A binder for this site on the AP2/ERF domain-containing protein from Bacillota must meet two kinds of surface at once. Strands and loops present basic and polar groups beside exposed isoleucines, while a neighbouring helix displays tyrosine rings. Charges therefore need partners, and nonpolar patches need close-fitting cover. All structures and binding effects described here are computational predictions, not measurements.

Target sequence: MSKVRDLSGQRFGRLLVLNRAENTESGQARWVCQCDCGNVKTIRGTHLTTGKIISCGCYNKAVCTKHGMSGTPEYRTYYNMIKRCEYKNDVSYAEYGGRGIRVCPRWRSSFLNFLADMGKRPTDRHSIDRIDVNGNYEPSNCRWAVVETQEHNKRVRKDSPVGVRGVVQSPNGNFIAQIYADGKSHRIGTYSSLEIATQERHFAENKYWGRG

Starting minibinder: MFRADMFPIELIEMYLEMVLDFFKNDLSKEELKDILDDLEAFEEIYDDEELEKVKGEFDEAYKELKRRLQ

Here is the predicted structure of the unmutated complex.
């Protein structure tokens, strides 16, 4: 006698399992489900039991209409966060996962938990920011921050060999001043003097970021 | 827990762009199987008409997954 678990009559979120459907081509069990909204879907049993699908998508449509944007910016942030911590081939891995920075289990297991903890991104200019740059991605260590604020919070002393934010020394010994604003890097200029490059960087900070 | 039912079509399009970018790298069989499971879940949520908007990306991702998992 088969030990196939019968999901009939069980509820998974908004879905009530009605009866078994034909297996997938690979032999996996599928179930006819009725959503609370009235829609009927045929769903693989493992997607129900793992919580991968708990509605027909109806809730998501309501959320998207209310916000005028789907959860795309928050999901993009979430996916990139996991990628930089876990995928060795990611261009940022050395700076994140390679340093031992991880995503907490609560968030790793659920985008919805991430969204519940972080909330909607306040504006298009906000991105996720870790308060302790050596800490993990977790509710107590993360906030939405304006990109320009994150540039100010970067590890200035570690990210600049010459000890001045936004000024780097080129191979030929000159100093290049640059500033990140409006979603891109702006080259201020190239100078033979660190003092002048620093002054020009401070002037640009006032111009682009409105601070002295 | 990844929830496929929270993905409107616009988010699926972005997800597929990211998946196709991942294929430029070596992926473990577990990573490939996770992606395949995601695609199968989207097909359980959305009908063919709804997925038509992302059909090119969807089909290309399936083709590459089948090639690497065989």
């Amino acid at each position: 006698m088969s030990k196939v678990r019968d999901l009939s009559g069980q509820r998974f979120g908004r879905l009530l399992v009605l009866n078994r459907a034909e297996n997938t081509e690979s032999g996996q069990a599928r179930w006819v489900c009725q959503c609370d909204c009235g829609n009927v879907k045929t769903i693989r049993g493992t997607h129900l039991t793992t919580g991968k699908i708990i509605s027909c998508g109806c809730y998501n449509k309501a959320v998207c209409t209310k916000h005028g944007m789907s959860g795309t910016p928050e999901y993009r942030t979430y996916y990139n966060m996991i990628k930089r911590c876990e995928y060795k081939n990611d261009v940022s891995y050395a700076e994140y996962g390679g340093r031992g920075i991880r995503v907490c289990p609560r968030w790793r297991s659920s985008f919805l938990n991430f969204l519940a903890d972080m909330g909607k991104r306040p504006t298009d200019r906000h991105s996720i920011d870790r308060i302790d740059v050596n800490g993990n991605y977790e509710p107590s260590n993360c906030r939405w921050a304006v990109v320009e604020t994150q540039e100010h919070n970067k590890r200035v002393r570690k990210d600049s060999p010459v000890g001045v934010r936004g000024v780097v020394q080129s191979p030929n010994g000159n100093f290049i001043a640059q500033i990140y604003a409006d979603g891109k890097s702006h080259r201020i200029g190239t100078y033979s003097s660190l003092e002048i490059a620093t002054q020009e960087r401070h002037f640009a900070e006032n111009k682009y970021w409105g601070r002295g | 827990m990844f929830r496929a039912d929270m993905f409107p079509i616009e988010l699926i399009e972005m997800y597929l762009e990211m998946v196709l970018d991942f294929f430029k790298n070596d992926l473990s069989k577990e990573e490939l199987k996770d992606i395949l499971d995601d695609l199968e879940a989207f097909e359980e949520i959305y009908d063919d008409e709804e997925l038509e908007k992302v059909k090119g990306e969807f089909d290309e991702a399936y083709k590459e997954l089948k090639r690497r998992l065989q």

The starting binder laid its N-terminal loop along target Lys52 to Ser55, its first helix against target Tyr75 and Tyr79, and its acidic second helix beside target Arg44 and His47. Each variant changed binder residues in the template, the best design so far, and was compared with it.

## Positions 15, 40 and 45

Histidine in place of Tyr15, arginine in place of Glu40 and leucine in place of Ile45 gave a large predicted loss. No reliable pose emerged. Glu40 had paired with target Arg44, so reversing its charge plausibly caused repulsion, although Ile45's packing against target Ile53 and Cys56 may also have suffered.

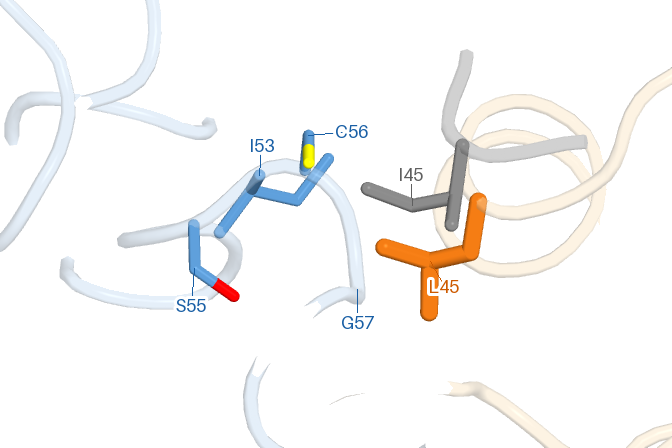
Leucine (new, orange) in place of Ile45 (old, gray), overlaid on the template's pose beside target Ile53 and Cys56 (blue). The close-ups each come from a single predicted structure, whose polar contacts are dashed; a bond that most other predictions lack is treated as absent in the text.

## Positions 2 and 22

With arginine in place of Phe2 and glutamate in place of Phe22, the predicted effect was positive, and this variant became the template. Glu22, in the first helix, replaced packing against target Lys83 and Tyr87 with a salt bridge to that lysine. Arg2 lost phenylalanine's contact with target Lys52, but in the shifted pose binder Arg3 hydrogen-bonded to that residue, backbone to backbone.

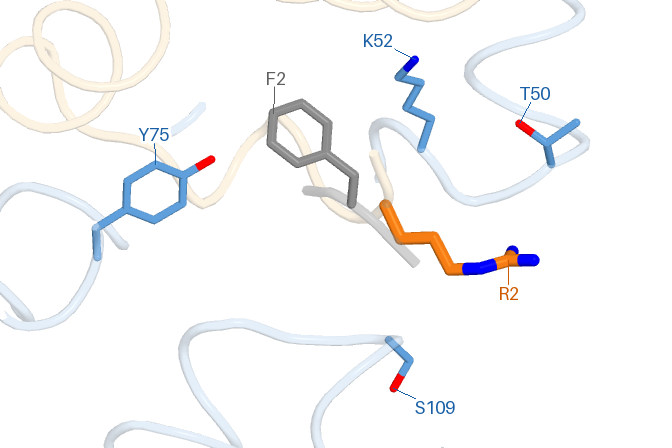
Arginine in place of Phe2, with target Thr50, Lys52 and Tyr75.

## Positions 7 and 22

Methionine in place of Phe7 and glutamine in place of Glu22 left predicted binding essentially unchanged, and the template stayed. Either side chain at position 7 only grazed target Asn60. Neutral Gln22 lost the bridge to target Lys83, suggesting that it was dispensable or that the shifted pose compensated.

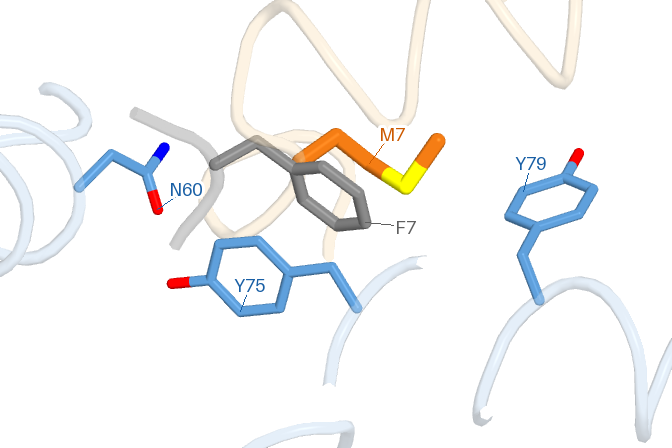
Methionine in place of Phe7, with target Asn60, Tyr75 and Tyr79.

## Positions 7, 8 and 18

Methionine in place of Phe7, alanine in place of Pro8 and phenylalanine in place of Met18 had a strongly negative predicted effect. The binder could not be placed confidently. Since Met7 had just been tolerated, suspicion fell on losing the rigid proline against target Asn60 and Cys64, or on crowding a ring against target Arg76 and Tyr79.

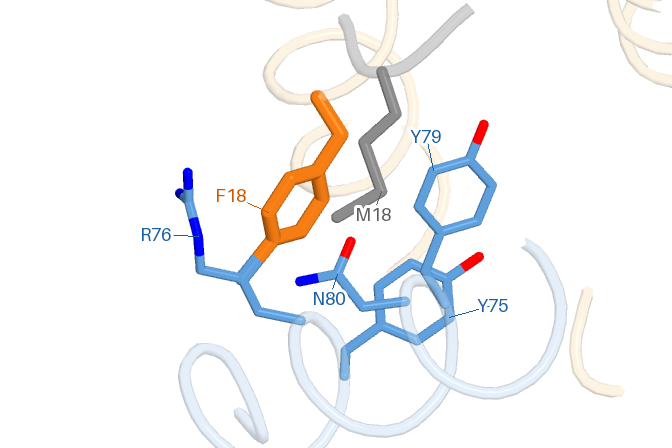
Phenylalanine in place of Met18, with target Arg76 and Tyr79.

## Positions 8, 11 and 25

Glutamine in place of Pro8, histidine in place of Leu11 and lysine in place of Asn25 produced a predicted loss. Gln8 added a hydrogen bond to target Asn60's backbone, and Lys25 brushed target Asn89. However, the more polar His11 kept target Tyr75 while losing Thr72 and Phe111, perhaps leaving that patch poorly covered.

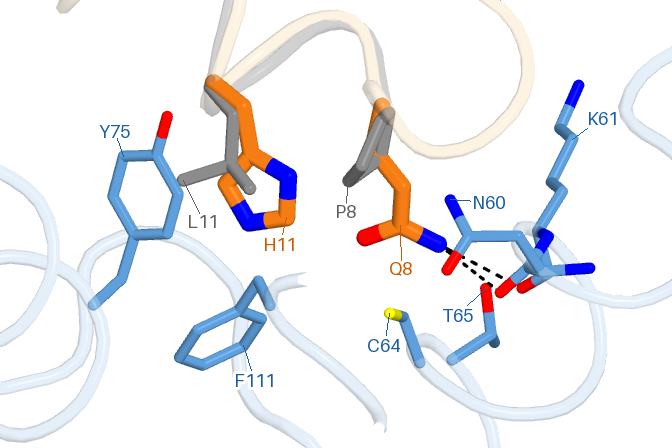
Glutamine in place of Pro8 and histidine in place of Leu11, with target Asn60, Tyr75 and Phe111 and the old binder overlaid on the new pose.

## Positions 8 and 41

Phenylalanine in place of Pro8 and leucine in place of Ala41 brought a large predicted loss, with no dependable pose. Both enlarged residues already touching the target. Ala41, in the second helix, had rested against target Lys52 and Ile53, where room may be scarce.

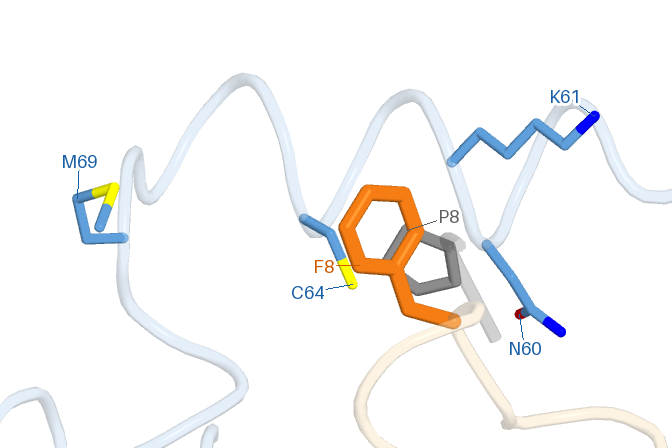
Phenylalanine in place of Pro8, with target Asn60 and Cys64.

## Positions 26, 37 and 40

For serine in place of Asp26, glutamate in place of Asp37 and leucine in place of Glu40, the predicted effect was sharply negative. The pose was uncertain. Asp26 had lacked a steady partner, whereas Asp37 had engaged target Arg44, His47 and Lys52. Lengthening it while removing Glu40's charge probably disrupted this polar network.

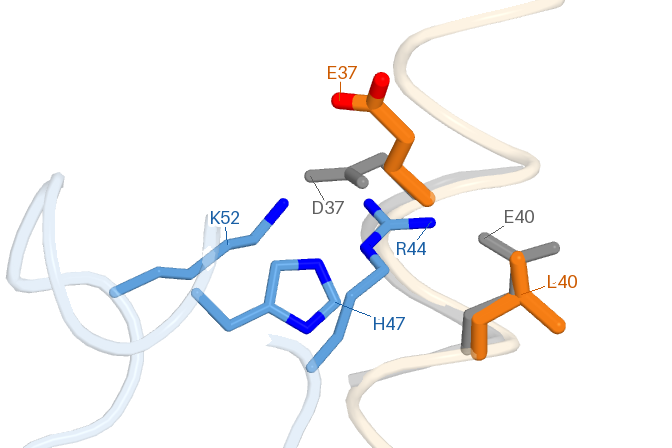
Glutamate in place of Asp37 and leucine in place of Glu40, overlaid on the template's pose near target Arg44, His47 and Lys52.

## Positions 2, 7 and 10

Threonine in place of Arg2, threonine in place of Phe7 and histidine in place of Glu10 caused a large predicted loss and left no credible pose. The original residues had touched the target lightly at most, so their contacts did not explain the result.

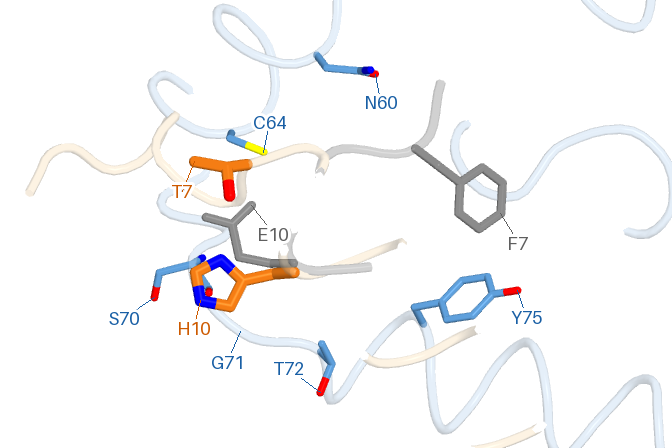
Histidine in place of Glu10 and threonine in place of Phe7, overlaid on the template's pose near target Asn60 and Ser70.

## Positions 2, 11 and 17

Lysine in place of Arg2, phenylalanine in place of Leu11 and arginine in place of Glu17 had a negative predicted effect. Positions 2 and 17 made only marginal contact before or after. Phe11 reached target Glu74 but lost Phe111, and binder Arg3 lost its backbone bond to target Lys52. As with histidine, a ring at position 11 may have fitted poorly.

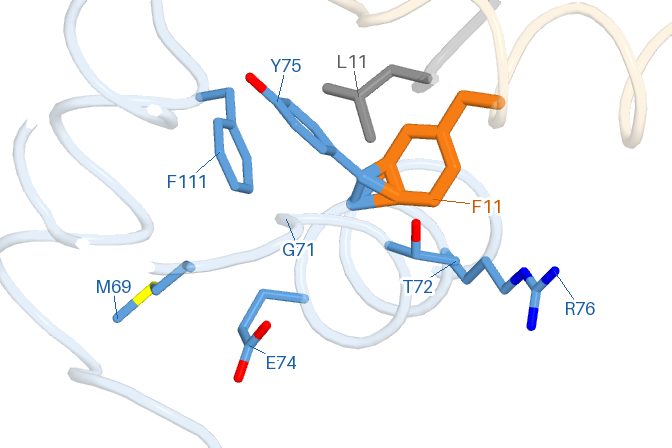
Phenylalanine in place of Leu11, with target Glu74, Tyr75 and Phe111.

## Positions 6, 11 and 44

Glutamate in place of Met6, methionine in place of Leu11 and aspartate in place of Glu44 yielded a predicted gain and a new template. As the pose shifted, Glu6 traded packing on target Tyr59 for hydrogen bonds to target Ser110 and the backbone of Phe111 and Leu112. Met11 retained target Phe111. The shorter Asp44 kept its hydrogen bonds to target His47 and the Arg44 backbone, and added a salt bridge to that arginine. Either better-anchored carboxylate could have contributed.

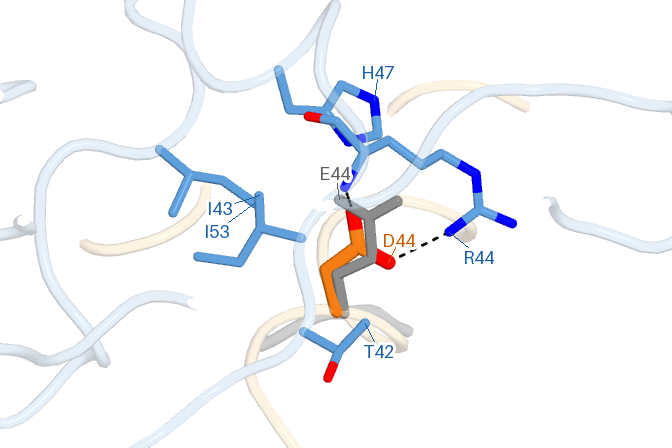
Aspartate in place of Glu44, with target Ile43, Arg44 and His47.

## Positions 2, 35 and 62

With phenylalanine in place of Arg2, tyrosine in place of Ile35 and lysine in place of Tyr62, the predicted effect was positive, and the variant was carried forward. Arg2 had come to lie near target Arg108, a like charge. In a shifted pose, the restored phenylalanine packed against target Tyr79 and Ile82, plausibly exchanging repulsion for burial. Tyr35 only skimmed target Tyr87, and Lys62 approached the similarly charged target Arg44.

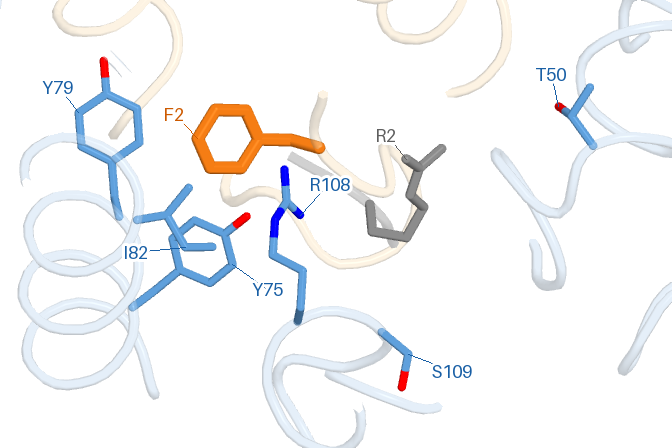
Phenylalanine in place of Arg2, with target Tyr79, Ile82 and Arg108.

## Positions 7, 8 and 38

Tyrosine in place of Phe7, asparagine in place of Pro8 and asparagine in place of Asp38 led to a predicted loss. Tyr7 hydrogen-bonded to target Tyr75 but left Tyr79, while Asn8 surrendered proline's packing on target Tyr75. Asn38 reduced a salt bridge with target Lys52 to a hydrogen bond. The new polar contacts apparently did not repay these costs.

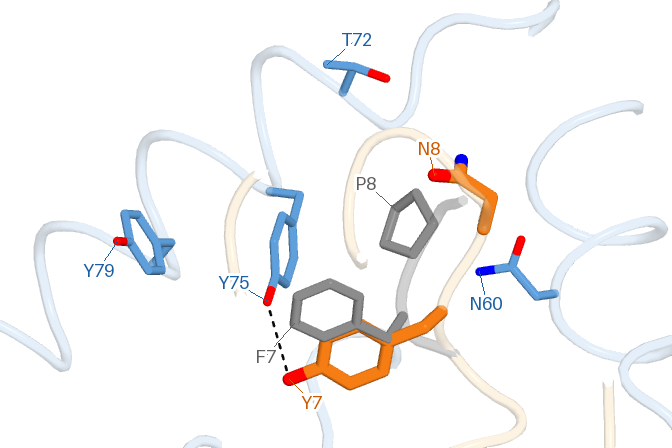
Tyrosine in place of Phe7 and asparagine in place of Pro8, with target Asn60, Tyr75 and Tyr79.

## Positions 8 and 40

Isoleucine in place of Pro8 and valine in place of Glu40 gave a heavy predicted loss, without a trustworthy pose. Valine could reproduce neither Glu40's side-chain hydrogen bonding near target Gln28 nor its bridge to target Arg44, and isoleucine removed proline's backbone constraint.

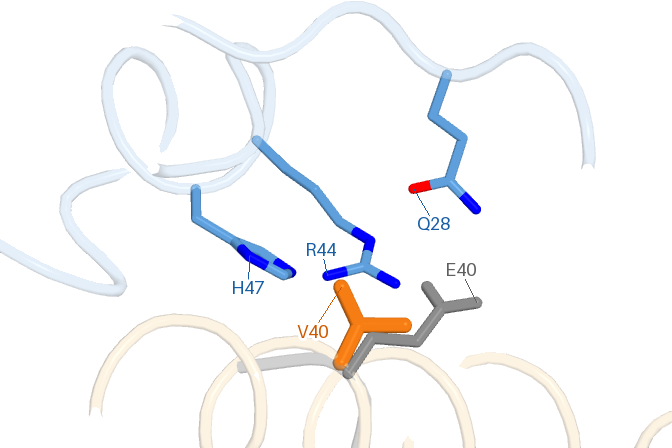
Valine in place of Glu40, overlaid on the template's pose near target Gln28 and Arg44.

## Positions 7, 14 and 37

Tyrosine in place of Phe7, leucine in place of Met14 and glutamate in place of Asp37 had a strongly negative predicted effect. Positions 7 and 14 both left target Tyr79, with Leu14 moving to target Tyr75 and Arg76. Glu37 lost its bonds to target His47 and Lys52, suggesting that length mattered as well as charge.

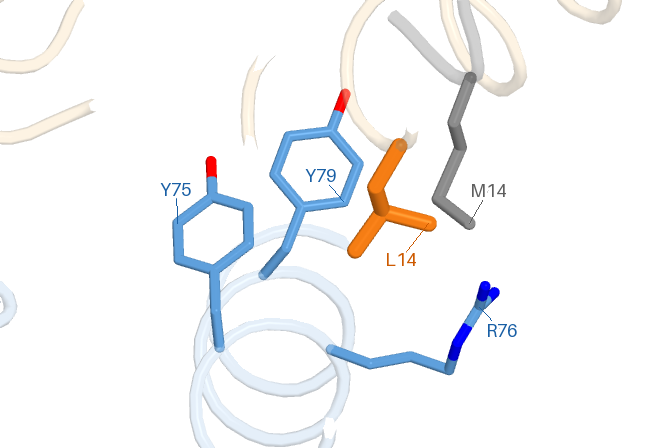
Leucine in place of Met14, with target Tyr75, Arg76 and Tyr79.

## Positions 37, 41 and 44

A large predicted loss followed tyrosine in place of Asp37, leucine in place of Ala41 and glutamate in place of Asp44. No convincing pose remained. Earlier templates had accommodated Glu44, so the likelier cause was added bulk or lost charge beside target His47 and Lys52.

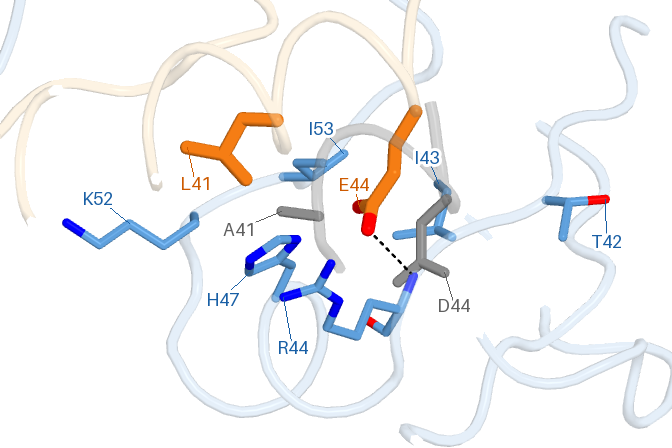
Glutamate in place of Asp44 and leucine in place of Ala41, with target Arg44, His47 and Lys52.

## Positions 8 and 44

Leucine in place of Pro8 and serine in place of Asp44 were strongly negative in their predicted effect, leaving the pose unresolved. Serine lacked the charge to pair with target Arg44, although losing proline against target Tyr75 could equally have mattered.

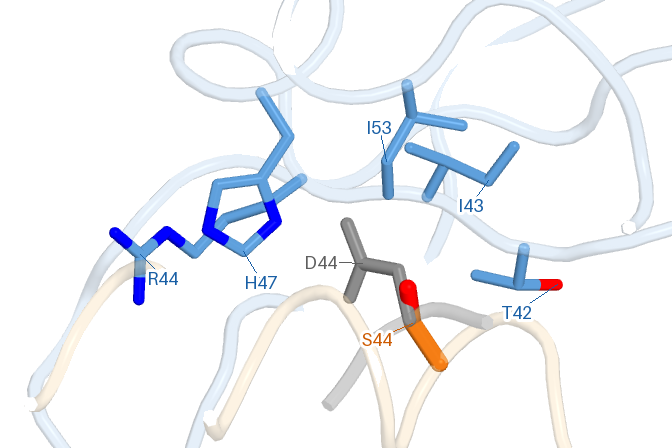
Serine in place of Asp44, with target Arg44 and His47.

## Positions 7, 40 and 44

Tryptophan in place of Phe7, methionine in place of Glu40 and asparagine in place of Asp44 produced a large predicted loss. Trp7 kept target Tyr79 but lost Tyr75. Met40 still touched target Arg44 and Asn44 still bonded to target His47, yet neither could form a salt bridge with the arginine, which probably drove the loss.

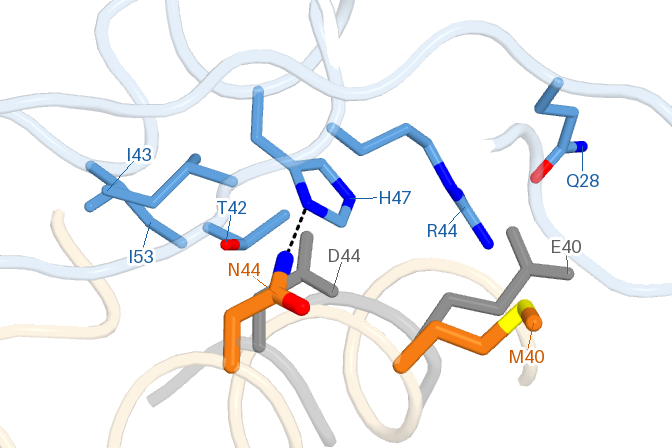
Asparagine in place of Asp44 and methionine in place of Glu40, with target Gln28, Arg44 and His47.

## What the site favors

The best design was the template that introduced Tyr35 and Lys62 and restored Phe2, while retaining Glu6, Met11, Glu22 and Asp44. It represented a large predicted gain over the start, with a confidently modelled interface.

Final minibinder: MFRADEFPIEMIEMYLEMVLDEFKNDLSKEELKDYLDDLEAFEDIYDDEELEKVKGEFDEAKKELKRRLQ

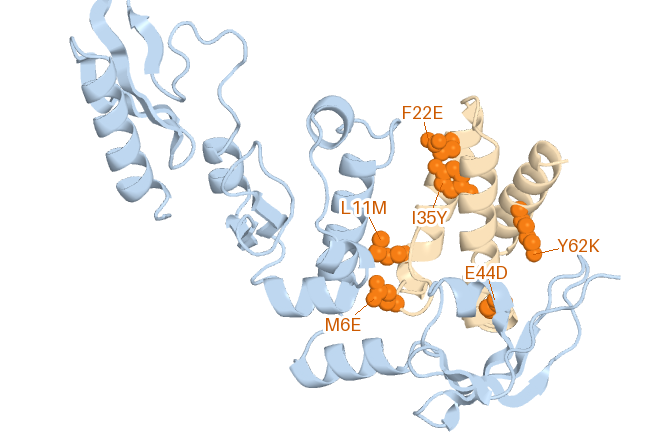
The final complex, with the target pale blue, the binder pale orange and side chains that differ from the start as orange spheres.

Because changes always came in groups, individual preferences remain inferences. The predictions favored an acidic second helix: binder Glu40, Glu43 and Asp44 around target Arg44, and Asp37 and Asp38 beside target Lys52. Small Ala41 lay between these groups, with Ile45 covering target Ile53 and Cys56.

Target Tyr75 and Tyr79 favored nonpolar cover, supplied by binder Phe2, Phe7, Pro8, Met11 and Met14. The N-terminal loop added hydrogen bonds through its backbone to target Lys52, through Asp5 to target Ser55, and through Glu6 to the backbone of target Phe111.

The predictions argued against removing the charge at binder positions 40 or 44, enlarging Asp37 or Ala41, placing a ring at position 11, or replacing Pro8. Every variant containing such a change showed a predicted loss.